Designing a minibinder for a Selenomonas helix-turn-helix protein

The starting design is a helical minibinder of 68 residues that meets its target, a helix-turn-helix domain protein from Selenomonas, mainly through its third helix, with some support from its second.

The target's sequence: MPKKQEKDTDELLHELKREENVAHFIEMNEEHLQKMPLHDYLAQLLSQKNRTKSDVIRASGLEATYAYHIFSGDKNPSRAKILALALALGLDLKETSRLLHAAHLPQLYAKKSWDSVLIFALTHKKSVMETNLLLDKLGESPLLG

The starting binder's sequence: SLEAIREFRRKGLKKLAKGVEEIFELAEETKDPKRKKTLLRWAAQAAREGSHEFEIAVKRMKAEIEAQ

Modelled complex:
């Protein structure tokens, strides 16, 4: 069967080892390299979800000035803050994974109890308030304290 | 239509109100002052998504619980 056109990490590393010009490697493999800054992906998500920045920031529970700086690219948020934005935007798990990746933050891992609550909350489109109630009920630390 | 918009807004506010009511019940039940303060802060944060009248009502209830 033909292999998927998607390149995995091992294929990229093998190609890079053969390449004498790293700029050429980057150009030829642009679609497989991670390149969208966090604030650009956030802006894309606002457009895709037909949401205003103001409404999402309000729903996230984040302090407004700080949150606006996240959207402008002036601040790099913590994992908890990214997850609050993911819930506020109504992201599914795939979209949330891409957001965490763009922020260079650890993925949600289903074998960690705290992370499993977040996976459940994202999958079921829970608000930040509902997620905090779930975390509290299960004896876990709240999102955003 | 206008009727559909009003129905959507009423349904949205009812769901928000139910969540805030749950928070107030937990806040009255807990004996831990730190947890009570946290719960009341969540209610206030959630109320910001509601109407001005709803936000005022939530602030009033928060003050009542804090006085107990």
């Amino acid at each position: 069967m033909p292999k998927k056109q998607e390149k995995d990490t091992d294929e990229l590393l093998h190609e890079l080892k053969r390449e004498e010009n790293v700029a050429h490697f980057i150009e030829m493999n642009e679609e497989h390299l991670q390149k969208m800054p966090l604030h650009d992906y956030l802006a894309q998500l606002l457009s895709q979800k037909n949401r205003t920045k103001s409404d999402v920031i309000r729903a996230s529970g984040l302090e407004a000035t700080y949150a606006y700086h996240i959207f402008s690219g002036d601040k790099n948020p913590s994992r908890a803050k990214i997850l609050a934005l993911a819930l506020a935007l109504g992201l599914d798990l795939k979209e949330t994974s891409r957001l965490l990746h763009a922020a260079h933050l650890p993925q949600l891992y289903a074998k960690k109890s705290w992370d499993s609550v977040l996976i459940f909350a994202l999958t079921h489109k829970k608000s930040v308030m509902e997620t905090n109630l779930l975390l509290d009920k299960l004896g876990e630390s709240p999102l955003l304290g | 239509s206008l009727e559909a918009i009003r129905e959507f807004r009423r349904k949205g506010l009812k769901k928000l109100a139910k969540g805030v009511e749950e928070i107030f019940e937990l806040a009255e039940e807990t004996k831990d002052p730190k947890r009570k303060k946290t719960l009341l802060r969540w209610a206030a944060q959630a109320a910001r998504e509601g109407s001005h009248e709803f936000e005022i009502a939530v602030k009033r209830m928060k003050a009542e619980i804090e006085a107990q």

On the binder's second helix, Ile23 rests against the target's Met129 and Leu133. On the third, Trp42 covers the target's Asn132, Asp136 and Pro142, and Ala46 meets its Met129. The binder's Arg35 forms a salt bridge with the target's Asp136, and Arg41 hydrogen-bonds to the backbone of its Gly145. Farther along, the binder's Arg48 and Glu49 lie against the target's Arg58 and Ala59, respectively.

All structures here are computed, and every verdict on binding is a prediction drawn from a modelled interface, not a measurement. Each variant is built on, and compared with, the best design so far, called the template. Replacements are always in the binder.

Is the predicted effect of valine in place of Gly19 positive, negative or null? Negative. This second-helix glycine lies just within reach of the target's Met129 and Leu133, and with valine the binder cannot be placed reliably. Glycine has no side chain, so a branched one may crowd the target's helix. Gly19 stays.

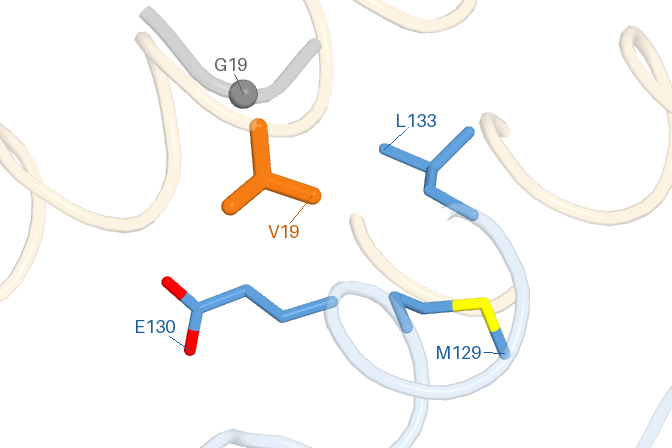
Valine in place of Gly19 near the target's Met129, Glu130 and Leu133, with the old residue gray, the new orange and the target's residues blue. The close-ups each come from a single predicted structure, whose polar contacts are dashed; the description keeps to bonds found in a majority of the models.

Would you expect alanine in place of Glu7, leucine in place of Trp42 and glutamine in place of Glu55 to help the binder engage? Yes, they should help. Leucine keeps the target's Asn132 and Pro142 but gives up its Asp136, which the binder's Leu39 now meets. The binder's Leu16 and Glu22 also reach the target's Met129 and Leu133, respectively, although Arg41 loses its hydrogen bond. A smaller hydrophobic side chain may let the helices settle closer, but the other replacements, both off the interface, could contribute. All three enter the template.

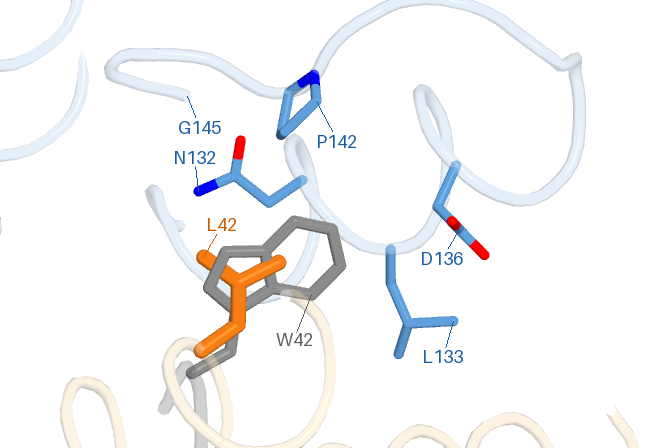
Leucine in place of Trp42, with the target's Asn132, Leu133, Asp136, Pro142 and Gly145.

What is your call on asparagine in place of Val20, arginine in place of Leu26 and proline in place of Thr38: keep, cut or indifferent? Cut; predicted binding worsens sharply, and no dependable complex emerges. Val20 had skimmed the target's Met129, Leu26 its Leu133, Asp136 and Lys137, and Thr38 had rested on its Pro142. Proline could disrupt the third helix, while the others swap hydrophobic side chains for polar ones. Any might be responsible.

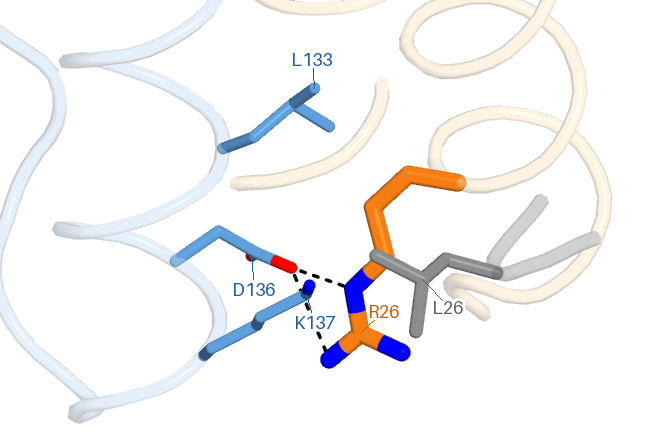
Arginine in place of Leu26, with the target's Leu133, Asp136 and Lys137.

Do tyrosine in place of Ile23, phenylalanine in place of Leu39 and methionine in place of Arg41 push predicted affinity up or down? Far down, so the template stands. Ile23 had fitted against the target's Met129 and Leu133, Leu39 against its Asp136, and Arg41 had brushed its Leu144 and Gly145. The variant's position is now uncertain. Aromatic rings may be too bulky between these helices, though neither is tested alone.

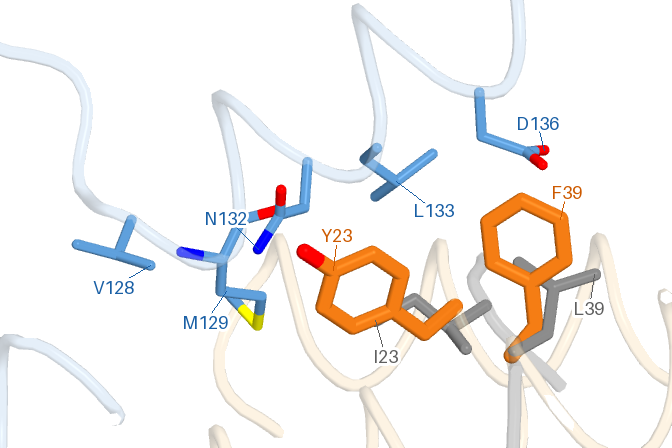
Tyrosine in place of Ile23 and phenylalanine in place of Leu39, laid onto the template's pose beside the target's Met129, Leu133 and Asp136.

With methionine in place of Arg48 and aspartate in place of Glu49, is the predicted effect positive, negative or null? Strongly negative, and both are dropped. Arg48 had grazed the target's Arg58, Gly61 and Leu62, while Glu49 leaned on its Ala59. No trustworthy arrangement remains. Methionine cannot donate arginine's side-chain hydrogen bonds, and aspartate has less reach than glutamate, so either could loosen this end of the third helix.

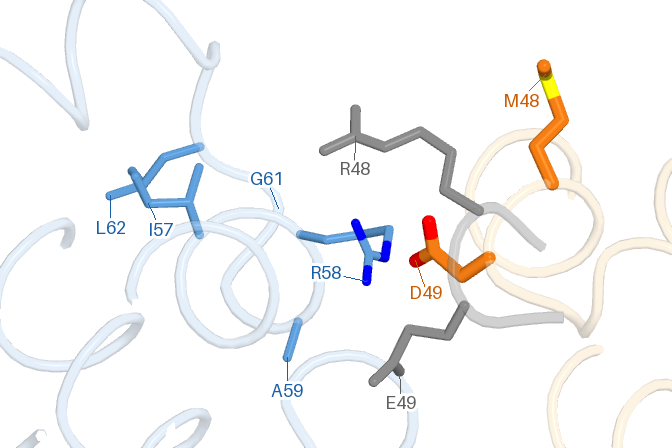
Methionine in place of Arg48 and aspartate in place of Glu49, laid onto the template's pose near the target's Arg58, Ala59 and Gly61.

Should leucine in place of Gly19, threonine in place of Leu42 and serine in place of Glu49 help engagement? No, they are predicted to hinder it severely, and are discarded. The binder has no convincing placement. Leucine adds bulk beside the target's Met129 and Leu133, while the shorter threonine and serine plausibly withdraw surface from its Asn132, Pro142 and Ala59. This variant cannot separate those effects.

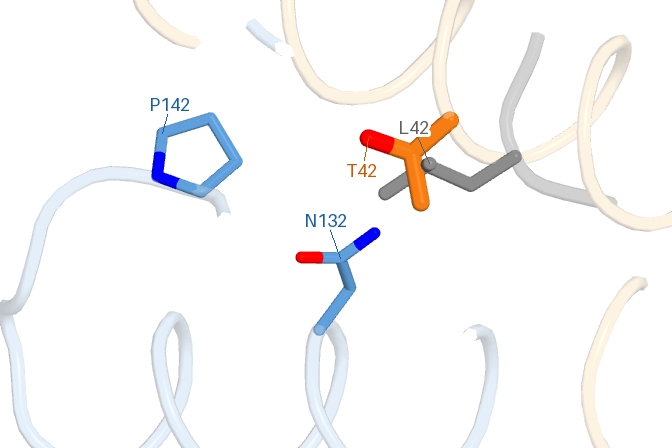
Threonine in place of Leu42, with the target's Asn132 and Pro142.

Keep, cut or indifferent on glycine in place of Glu22, asparagine in place of Leu42 and alanine in place of Glu49? Cut; modelled binding worsens. Glycine forfeits Glu22's contact with the target's Leu133 and its salt bridge to the target's Lys137. Asparagine holds the target's Asn132 but loses its Pro142, whose ring suits a nonpolar partner, and alanine only skims its Arg58 and Ala59. The binder's Gln45 shifts from the target's Gly61 to its Leu144, and Arg48 takes up Gly61, evidently without making up the losses.

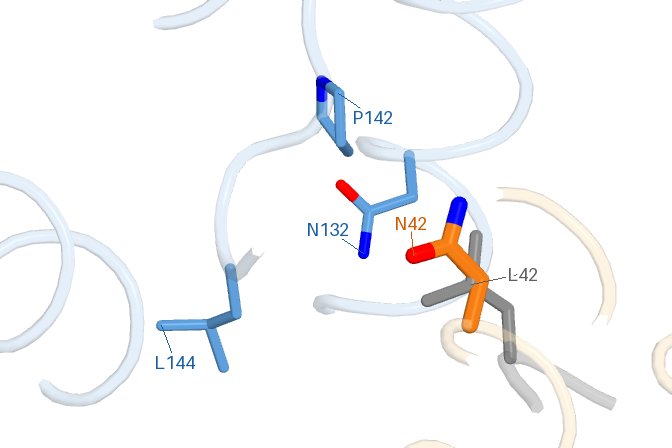
Asparagine in place of Leu42, with the target's Asn132, Pro142 and Leu144.

Which way do methionine in place of Leu16 and isoleucine in place of Leu26 move predicted affinity? Steeply down, and neither is kept. Leu16 had touched the target's Met129, and Leu26 the fringe of its Leu133, Asp136 and Lys137. Both replacements stay hydrophobic, yet the binder no longer docks convincingly. Side-chain shape may matter on the second helix, but the contacts do not explain so large a drop.

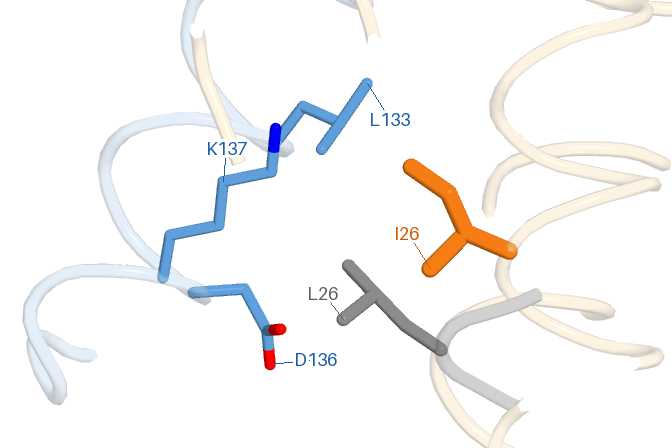
Isoleucine in place of Leu26, laid onto the template's pose beside the target's Leu133, Asp136 and Lys137.

Is the modelled effect of tyrosine in place of Met61 positive, negative or null? Essentially null. This position is on the binder's fourth helix, and neither side chain makes lasting contact with the target. The template retains methionine.

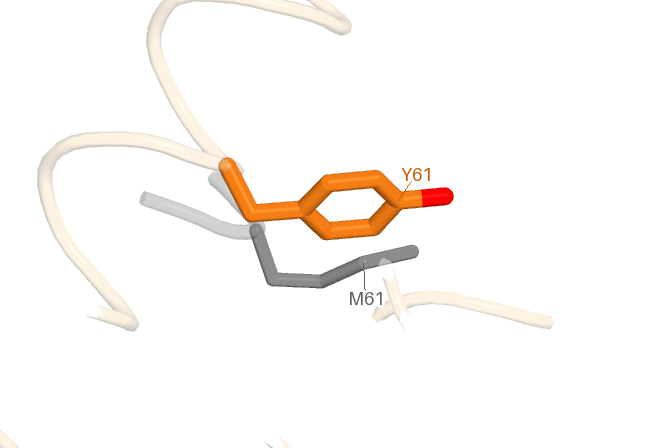
Tyrosine in place of Met61, with no target residue close enough to draw.

Would you expect aspartate in place of Ala44 and leucine in place of Gln45 to help? No, predicted engagement seems about the same, so the template is unchanged. Position 44 stays clear of the target. Gln45 had lain against the target's Gly61, whereas leucine only brushes Gly61 and Leu144, and the binder's Leu16 and Ile23 slip off the target's Met129. Those losses are apparently tolerable or offset here.

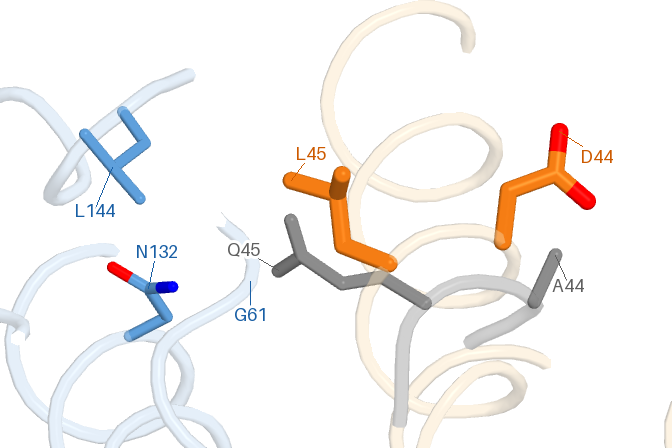
Aspartate in place of Ala44 and leucine in place of Gln45, with the target's Gly61, Asn132 and Leu144.

And your call on leucine in place of Gly19, now by itself? Cut; predicted binding is far worse. Leucine does reach the target's Glu130 and Leu133, and the binder's Arg35 presses on its Asp136. But the binder's Leu16 leaves the target's Met129, and Glu49 leaves its Ala59. As with valine, added bulk seems to disturb the fit. A new local contact can come at the expense of others.

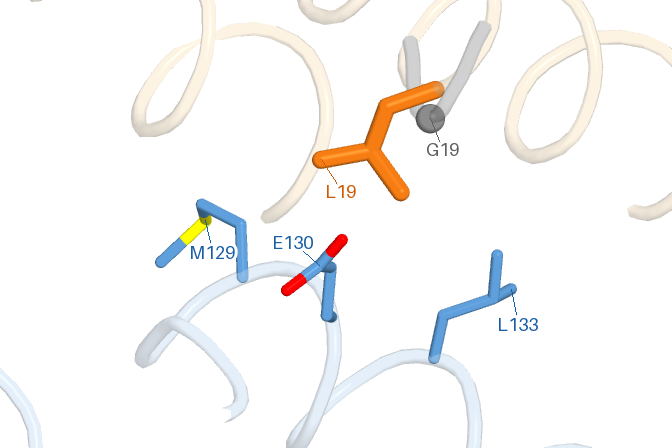
Leucine in place of Gly19, with the target's Met129, Glu130 and Leu133.

Do glutamate in place of Ala44 and lysine in place of Ala63 send predicted affinity up or down? Up, and both join the template. These third- and fourth-helix positions have no steady contact with the target before or after, so contacts do not explain the gain. Both new residues are charged and comfortable in helices, and might act through the binder's own fold.

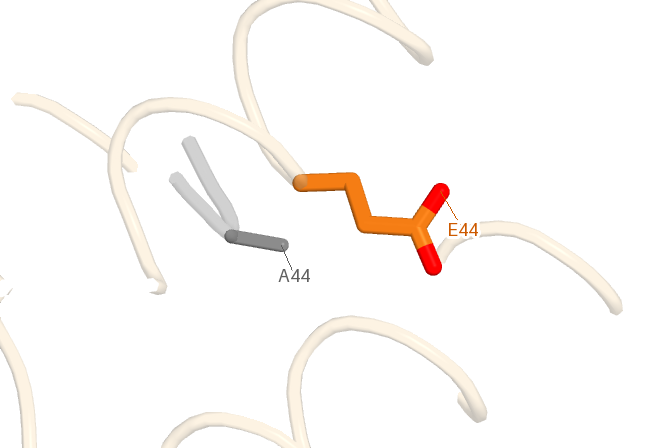
Glutamate in place of Ala44, with no target residue close enough to draw.

Positive, negative or null for methionine in place of Gly19, methionine in place of Arg41 and aspartate in place of Glu49? Heavily negative, by prediction, and none is retained. The binder's Met19 meets the target's Met129, Met41 only grazes its Leu144, and Asp49 trades its Ala59 for a salt bridge with its Arg58. The binder's Leu26 and Leu42 gain contacts too. However, Leu16 loses the target's Met129, Gln45 loses its Gly61, and Arg48 loses a hydrogen bond to that glycine's backbone. Crowding at position 19 fits the earlier variants, though it is not isolated here.

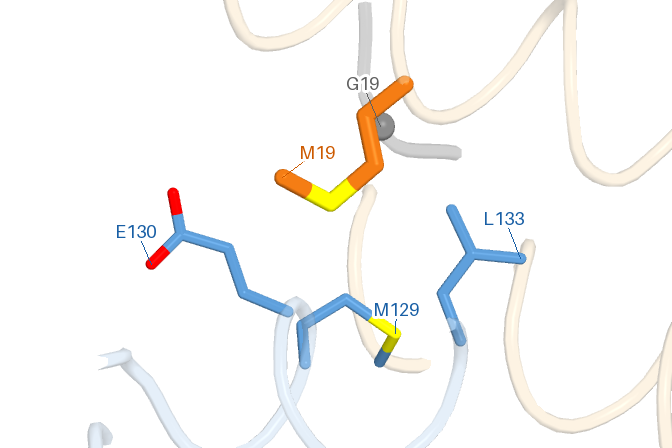
Methionine in place of Gly19, with the target's Met129, Glu130 and Leu133.

Might tryptophan in place of Leu42 and phenylalanine in place of Gln45 help engagement? No, they should hinder it greatly, so both are set aside. Leu42 had sat on the target's Asn132 and Pro142, and Gln45 on its Gly61; now the complex cannot be modelled with confidence. Tryptophan was accommodated in the starting design, so the trouble may be phenylalanine, or two large rings one helical turn apart.

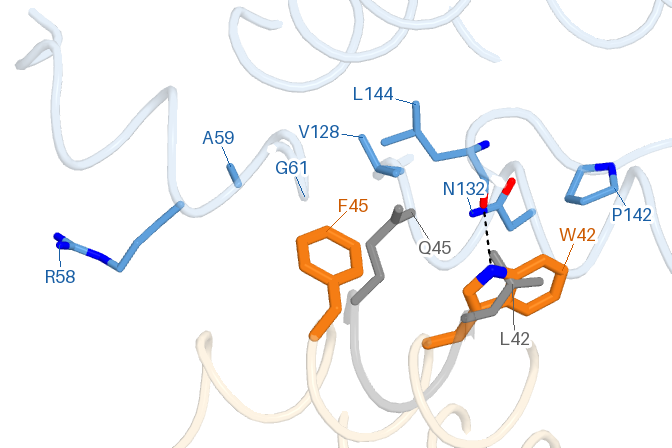
Tryptophan in place of Leu42 and phenylalanine in place of Gln45, with target residues including Gly61, Asn132, Pro142 and Leu144.

Would you keep, cut or be indifferent to arginine in place of Glu25 and proline in place of Ser51? Keep; predicted binding improves, and this becomes the template. Neither position holds on to the target, before or after. Proline might stiffen the loop following the third helix, and arginine reverses a charge on the second, but the contacts leave the gain unexplained.

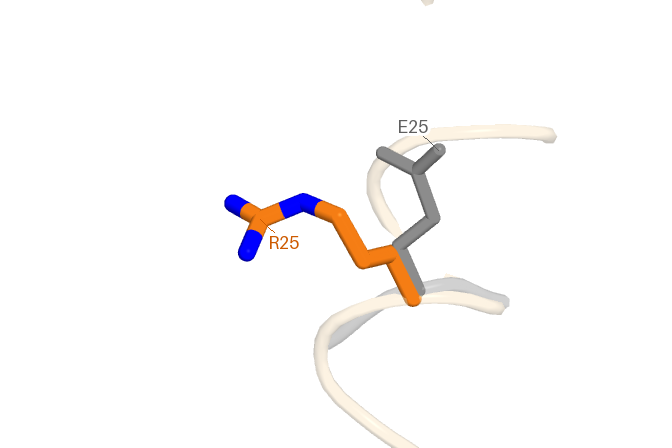
Arginine in place of Glu25, with no target residue close enough to draw.

Does phenylalanine in place of Leu42 push modelled affinity up or down? Down, so leucine stays. The ring keeps the target's Asn132 and Pro142 but loses its Leu144, which leucine reaches in this template. The binder's Leu39 leaves the target's Asp136, and Gln45 no longer bonds to the backbone of its Leu143. New hydrogen bonds from the binder's Arg41 and Gln45 to the target's backbone, and Ile23's return to the target's Met129, do not compensate. Leucine's size and shape appear to fit better.

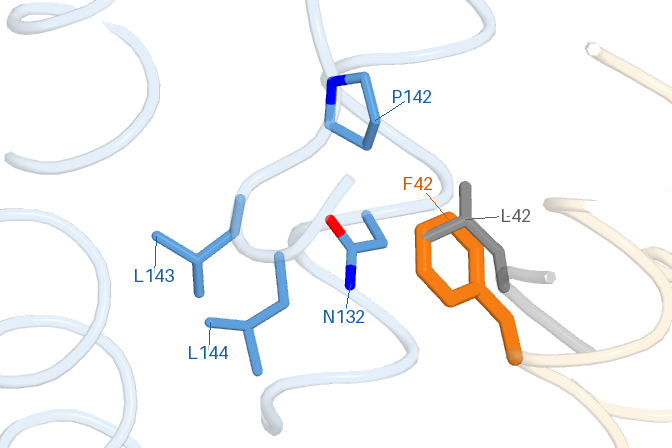
Phenylalanine in place of Leu42, with the target's Asn132, Pro142, Leu143 and Leu144.

Is the predicted effect of aspartate in place of Lys18 positive, negative or null? Positive, and it is carried forward. Neither side chain at this second-helix position makes persistent contact with the target. The charge reversal could alter electrostatics within the binder or at a distance, but that is conjecture.

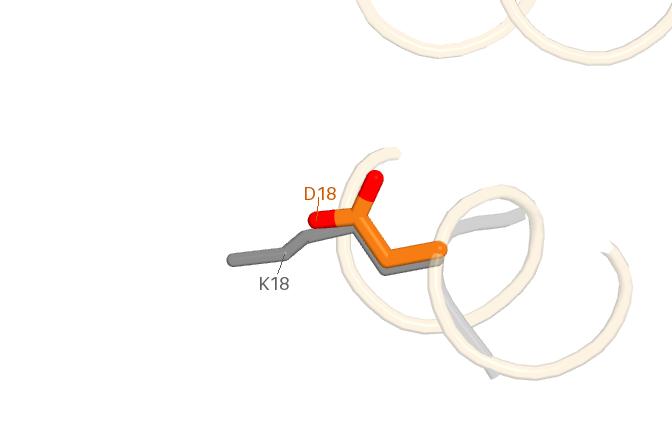
Aspartate in place of Lys18, with no target residue close enough to draw.

Would you expect alanine in place of Leu39 to help the binder engage? No, it should hinder engagement badly, and leucine remains. Leu39 had rested against the target's Asp136, and with alanine the binder finds no reliable position. A methyl group probably leaves a gap, whether at the interface or between the binder's own helices.

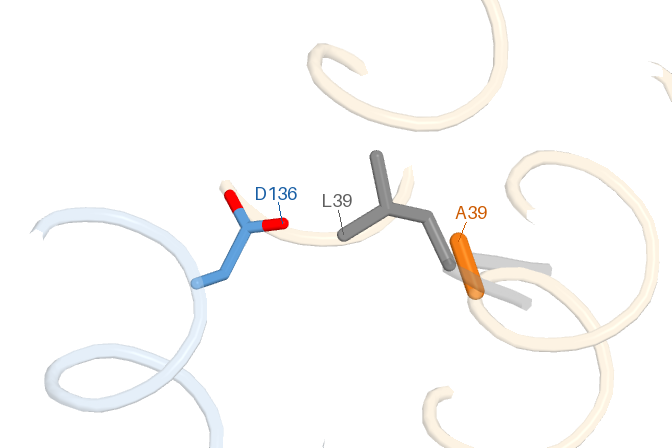
Alanine in place of Leu39, with the target's Asp136.

The best design overall is the template that gained Asp18. It also carries Ala7, Arg25, Leu42, Glu44, Pro51, Gln55 and Lys63. It is predicted to bind far better than the start, with a confidently modelled interface, yet among these replacements only Leu42 touches the target.

Its sequence: SLEAIRAFRRKGLKKLADGVEEIFRLAEETKDPKRKKTLLRLAEQAAREGPHEFQIAVKRMKKEIEAQ

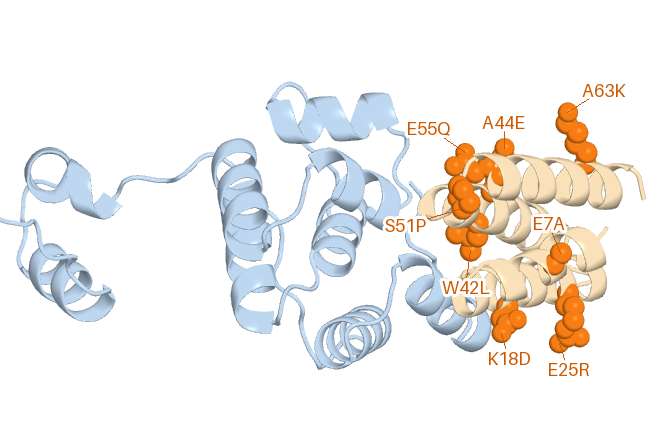
The final complex, with the target pale blue, the binder pale orange and side chains that differ from the start as orange spheres.

What does this target want from a binder? The predictions favor medium-sized hydrophobic side chains at the center: Leu42 against the target's Asn132, Pro142 and Leu144, Leu39 against its Asp136, and Ile23 against its Leu133. Nearby, the binder's small Ala46 meets the target's Met129, Thr38 its Pro142, and Arg41 its Leu144.

Around that center, the best model uses long polar side chains. The binder's Glu22 and Arg35 form salt bridges with the target's Lys137 and Asp136, respectively. Gln45, Arg48 and Glu49 hydrogen-bond to the target's backbone: Gln45 at Leu143 and Gly145, Arg48 at Gly61, and Glu49 at Met129, while also resting on Ala59.

Above all, the predictions favor keeping glycine at binder position 19 and avoiding alanine at 39 or phenylalanine at 42. Less certainly, since these came in combinations, they disfavor aromatic rings at 23, 39 and 45, polar residues at 42, shorter ones at 22 and 49, proline at 38, and changes to Leu16, Leu26 or Arg48. Positions away from the interface are worth exploring, since several predicted gains arise there.